Target, the nucleoside diphosphate kinase regulator from Phenylobacterium sp.: MTIQSKPKTAALPPVYVAEADYERLSDLARVFHTPGAELLADELARAIVVGPRKAPRDFVRLGSRVTWRDETSGRTHTAEIVGPDTADIDRDRLSVISPVGAALIGLRPGATLAWAMPDGRPRAVRVESVGAAVG

Starting binder, a nanobody (VHH): QVQLVESGGGLVQAGGSLRLSCAASGYTDSITWMGWFRQAPGKEREGVAAMLLSAGIPLYADSVKGRFTISRDKGKNTVYLQMDSLKPEDTATYYCAAFTPSGGTPSMDHWGQGTQVTVSS

Modelled complex:
Amino acid sequence: MTIQSKPKTAALPPVYVAEADYERLSDLARVFHTPGAELLADELARAIVVGPRKAPRDFVRLGSRVTWRDETSGRTHTAEIVGPDTADIDRDRLSVISPVGAALIGLRPGATLAWAMPDGRPRAVRVESVGAAVG
Amino acid sequence: QVQLVESGGGLVQAGGSLRLSCAASGYTDSITWMGWFRQAPGKEREGVAAMLLSAGIPLYADSVKGRFTISRDKGKNTVYLQMDSLKPEDTATYYCAAFTPSGGTPSMDHWGQGTQVTVSS
């Protein structure tokens, strides 16, 4: 029965970062020493930096309102992506240096990012939609 | 309930290969991830490889990337871990794990009993 049944190696989704955001995101990833900040640093290392003329409208940025599916639970969530100093779960403001916020940054709708938590448990998120923050 | 049965462990010389299997049975429709953890004596259990079943996306620990491959038979609830270029530091008990979502029942991680892999020089 068992012939080597190897799934296709999934390519990592592209991570897009606006020129205007890059230094701020890099500073946050450098200053904090949490699993989310480490993930953010890894994603920034491979990021595609885009200028204002070429910036796609539909990738996750600081200030984006993102709907995503947690692929482990199957649940859908919506939050605004913010810096750590304004994070507030009761107001649906998700820190960009949290593991989920870091995983979402730079993704477009339809992209899935998978990663492992420090305890080895796997996580994945799929971006369903990206919009501007609602004030 | 989910039951996980591992097989394929054993004694192998460094540089050799082994293939582990994990068959899941019971209420398997809700499993979202299946994968492998290992624990050597005196060490914490660590993740080795996992697969998101819906999309076939694998994850690997840095220590095994390029040497280990996780795969599955889609028609069966069976995942495999192909272990090539084995090293003495890969010696451990390898546990199959399955993860189900939390819902109306308590969130549960499901674990096999483990299978021993011993790599000698």

The site comprised target strand residues R69, T112, A114 to A116 and G120 to A124, plus loop residues E71 to S73. Numbering runs sequentially along each chain, without an antibody scheme. All structures and effects here were computed, and none was confirmed by experiment.

In the starting binder, T32 and W33 of CDR1 hydrogen-bonded to target T72, and W33 also lay against A114 and P122 to A124. In CDR2, A50 met target P122, L52 met E71, I57 met T112, and L59 covered A114, W115 and P122. In CDR3, F99 rested on target R121 and P122, P101 touched S73, and D109 formed a salt bridge with R121. Framework residue F37 contacted target G120. Each round altered the best design so far, called the template, and was compared with it.

Round 1 changed L to P at position 52, and the predicted effect was strongly negative. The leucine had leaned on target E71, whereas the variant could not be placed on the target with confidence. Proline restricts the backbone and lacks an amide hydrogen, so it may have distorted CDR2.

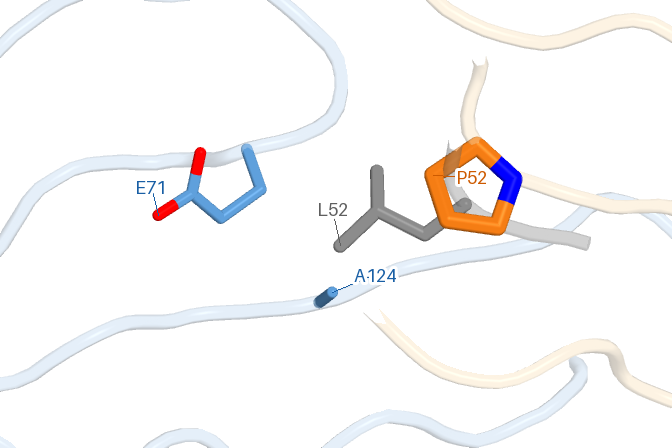
L to P at position 52 near target E71 and A124, with the old side chain gray, the new one orange and target residues blue. Dashes in these pictures mark polar contacts in a single prediction; the description keeps to bonds found in a majority of the models.

Round 2 substituted L to S at position 59, with a strongly negative predicted effect. No reliable binding mode emerged. A small, polar serine probably could not replace the leucine's nonpolar cover over target A114, W115 and P122.

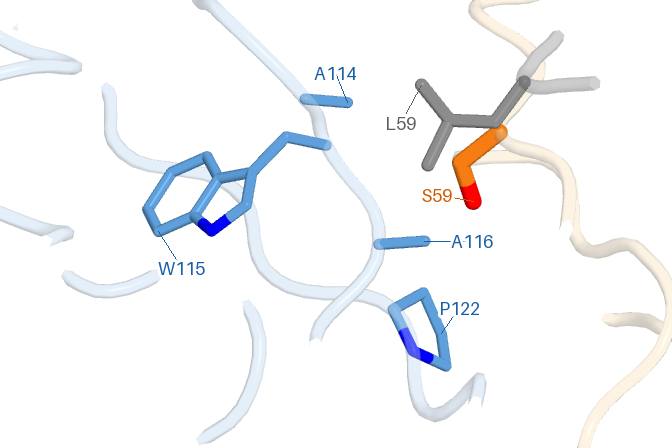
L to S at position 59, with target A114, W115, A116 and P122.

Round 3 combined M to I at position 51 with L to S at position 59. The predicted effect was again strongly negative, and the binder's placement was uncertain. M51 had made no stable target contact. Serine at 59 had been damaging alone, so this showed only that isoleucine did not rescue it.

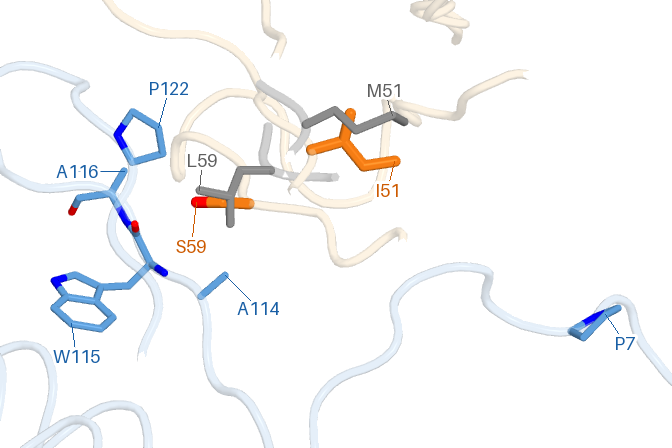
M to I at position 51 and L to S at position 59, with target P7, A114 to A116 and P122.

Round 4 paired T to Y at position 32 with F to Y at position 99, for a large negative predicted effect. No dependable complex was modelled. Tyrosine may have been too bulky where T32 bonded to the backbone of target T72, or its hydroxyl may have fitted poorly where F99 met R121 and P122.

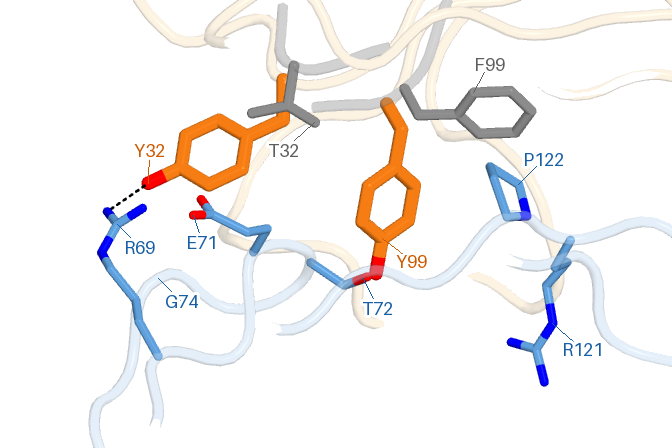
T to Y at position 32 and F to Y at position 99, with target R69, E71, T72, G74, R121 and P122.

In round 5, F to K at position 99 and D to L at position 109 had a strongly negative predicted effect. The model settled on no convincing arrangement. The pair removed the acid that bridged to target R121 and put a positive charge where a ring had rested on that arginine. Either could have been responsible.

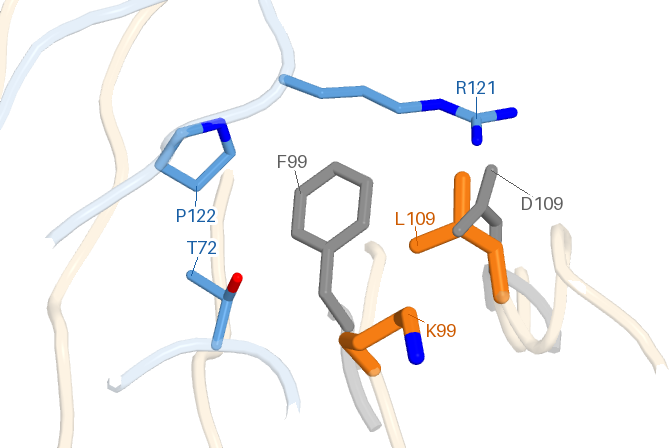
F to K at position 99 and D to L at position 109, with target T72, R121 and P122.

Round 6 tried L to W at position 52, and the predicted effect was negative. The tryptophan kept the contact with target E71 and also reached A114, P122, R123 and A124. The binder shifted: F99 gained target T72, while W33 lost its hydrogen bond and packing with T72 and its contact with R123. The wider coverage apparently did not make up for the rearrangement.

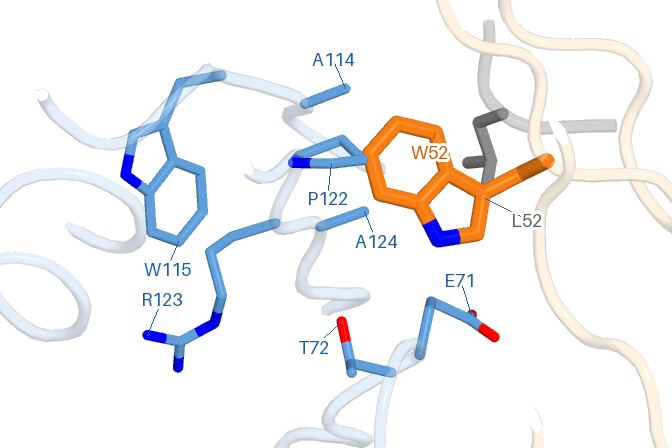
L to W at position 52, with target E71, T72, A114, W115 and P122 to A124.

Round 7 brought L to D at position 52 and F to S at position 99. Their predicted effect was strongly negative, leaving no trustworthy docking. Aspartate near target E71 could have caused repulsion, and serine removed the ring that covered R121 and P122, but the two were not separated.

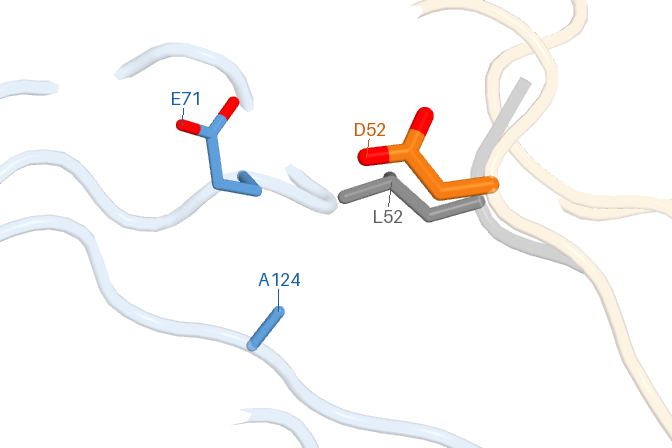
L to D at position 52, laid onto the earlier design's pose, with target E71 and A124.

Round 8 made L to F at position 52 and T to D at position 105. The predicted effect was positive, and this variant became the template. F52 spanned target E71, A114, P122, R123 and A124, while position 105, in CDR3, had no lasting contact before or after. The binder moved, with F99 gaining target T72 and W33 giving up T72 and R123.

These contact changes matched those of tryptophan in round 6, so they did not explain the opposite outcome. The smaller, wholly nonpolar ring may have fitted better, or D105 may have helped indirectly. Neither substitution was tried alone.

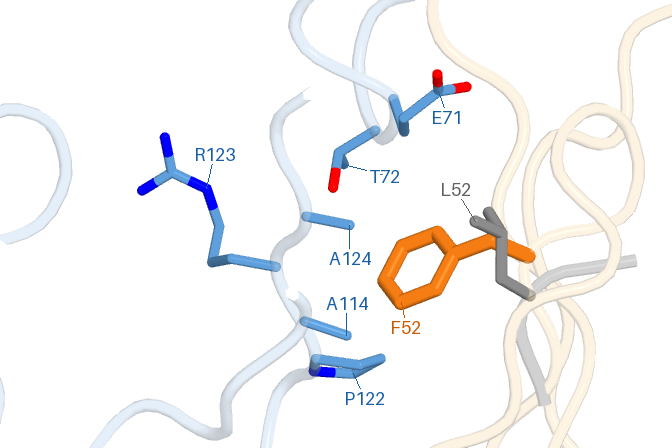
L to F at position 52, with target E71, T72, A114 and P122 to A124.

For W to F at position 33, in round 9, the predicted effect was strongly negative. The variant had no well-defined position on the target. W33 by then contacted only target P122, which hardly accounted for so large a loss. Its larger ring may also have supported neighboring binder residues.

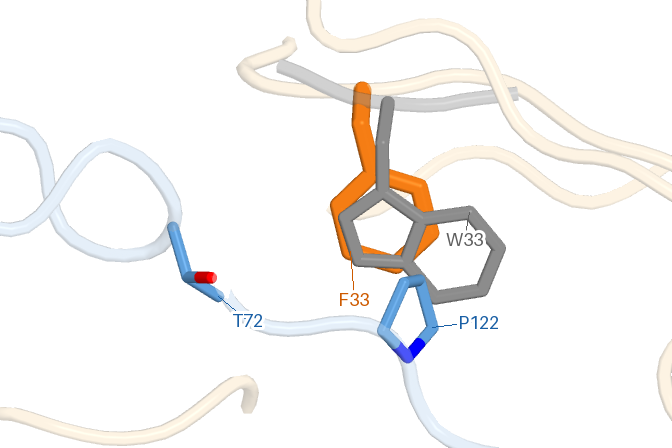
W to F at position 33, with target T72 and P122.

Round 10 changed L to V at position 59. The predicted effect was neutral, and the template was kept. Valine touched target A114, W115, A116 and P122 just as leucine did in the template, and F52 picked up T72. Together with the earlier serine result, this suggested that nonpolar character mattered more here than length.

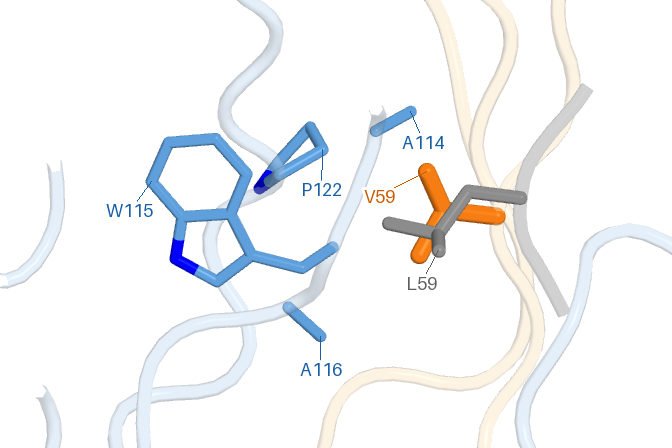
L to V at position 59, with target A114, W115, A116 and P122.

Round 11 joined T to S at position 32 and F to Y at position 52, with a large negative predicted effect. S32 preserved the threonine's contacts with target T72. Y52 hydrogen-bonded to target E71 but no longer reached A114 or P122 to A124, and the binder shifted, bringing its K65 against target Q4. The hydroxyl may have drawn the ring off the strands, although a role for S32 was not excluded.

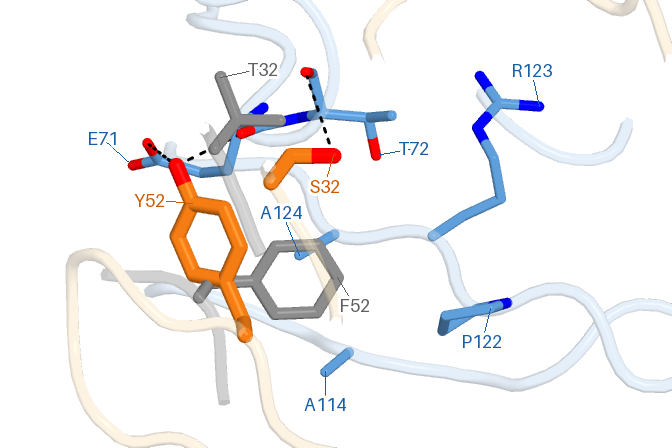
F to Y at position 52 and T to S at position 32, with target E71, T72, A114 and P122 to A124.

Round 12 introduced W to S at position 33 and I to L at position 57. The predicted effect was strongly negative. S33 only grazed target P122, and L57 met A114 instead of T112. As the binder moved, T32 and F99 lost their packing against target T72, and F99 gained P122. Loss of the tryptophan was a plausible cause given round 9, but L57 may have contributed.

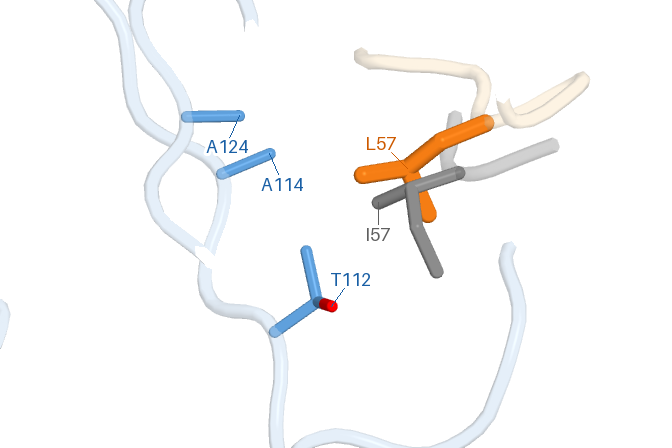
I to L at position 57, with target T112, A114 and A124.

In round 13, G to R at position 104 had a neutral predicted effect and was not carried forward. The glycine had only brushed target R75, and the arginine found no steady partner. This part of CDR3 probably lay outside the working interface.

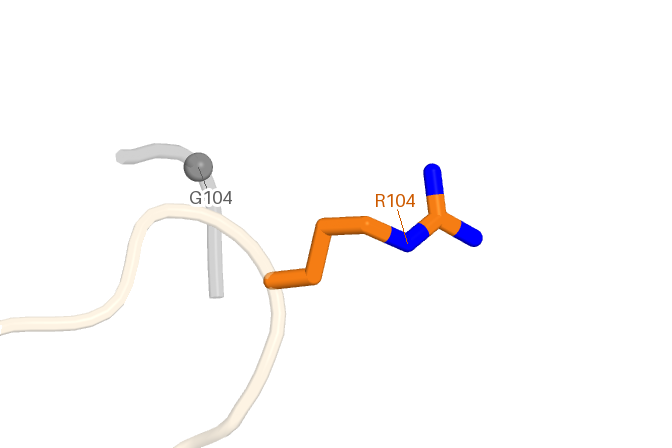
G to R at position 104, with no target residue close enough to be drawn.

Round 14 coupled F to Y at position 52 with G to N at position 103, and the predicted effect was strongly negative. No credible complex was obtained. G103 had no consistent target contact, though replacing it could have constrained CDR3. Y52 was shared with round 11, which cast suspicion on its hydroxyl without isolating it.

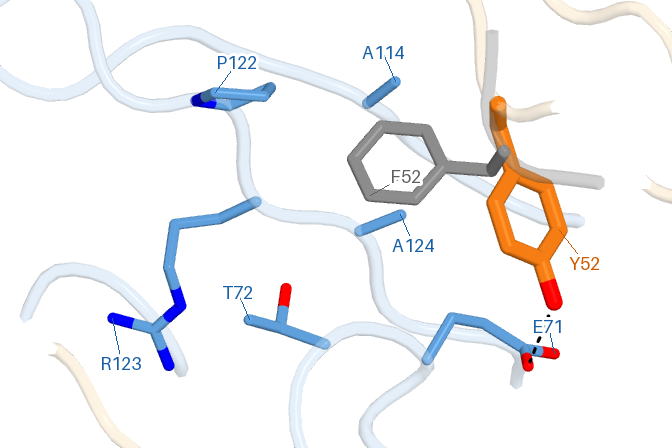
F to Y at position 52, with target E71, T72, A114 and P122 to A124.

Round 15 substituted I to V at position 57. The predicted effect was positive, and the variant became the template. Valine contacted target T112 as isoleucine had, so the contacts offered no clear explanation. The binder shifted, and the shorter side chain may have let it seat more comfortably.

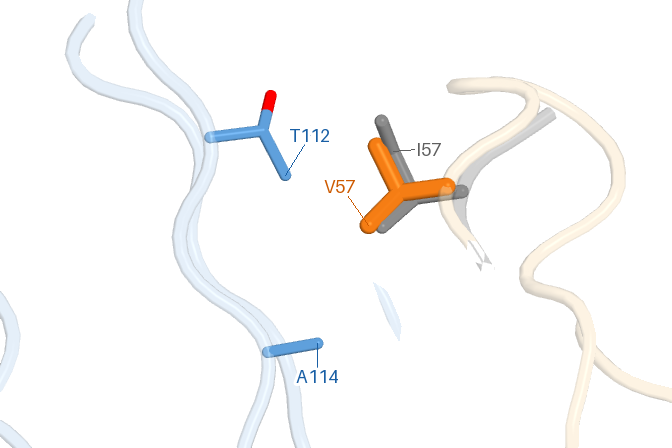
I to V at position 57, with target T112 and A114.

That template was the best design overall, carrying L to F at position 52, I to V at position 57 and T to D at position 105. Relative to the start, their combined predicted effect was strongly positive, and the interface was modelled with confidence.

Final binder: QVQLVESGGGLVQAGGSLRLSCAASGYTDSITWMGWFRQAPGKEREGVAAMFLSAGVPLYADSVKGRFTISRDKGKNTVYLQMDSLKPEDTATYYCAAFTPSGGDPSMDHWGQGTQVTVSS

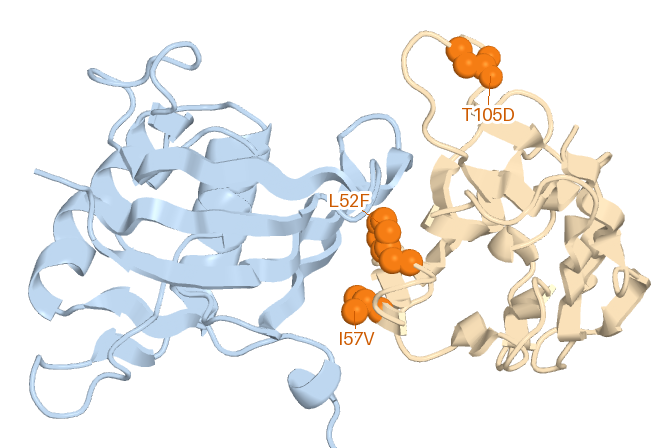
The whole final complex, with the target pale blue, the binder pale orange and side chains that differ from the start as orange spheres.

The predictions favored nonpolar cover over the target strands around A114 and P122. On the binder, that meant phenylalanine at 52 (gained together with D105), tryptophan at 33, leucine or valine at 59, and valine at 57 against target T112. The best design also kept T32 bonded to the backbone of target T72, F99 against T72, and D109 paired with R121, though these were only altered in combinations. The unchanged F37, A50 and P101 completed the interface.

The predictions argued against proline or tryptophan at 52, serine at 59 and a smaller residue at 33. Less directly, they disfavored tyrosine or aspartate at 52, polar replacements at 99, and losing the acid at 109.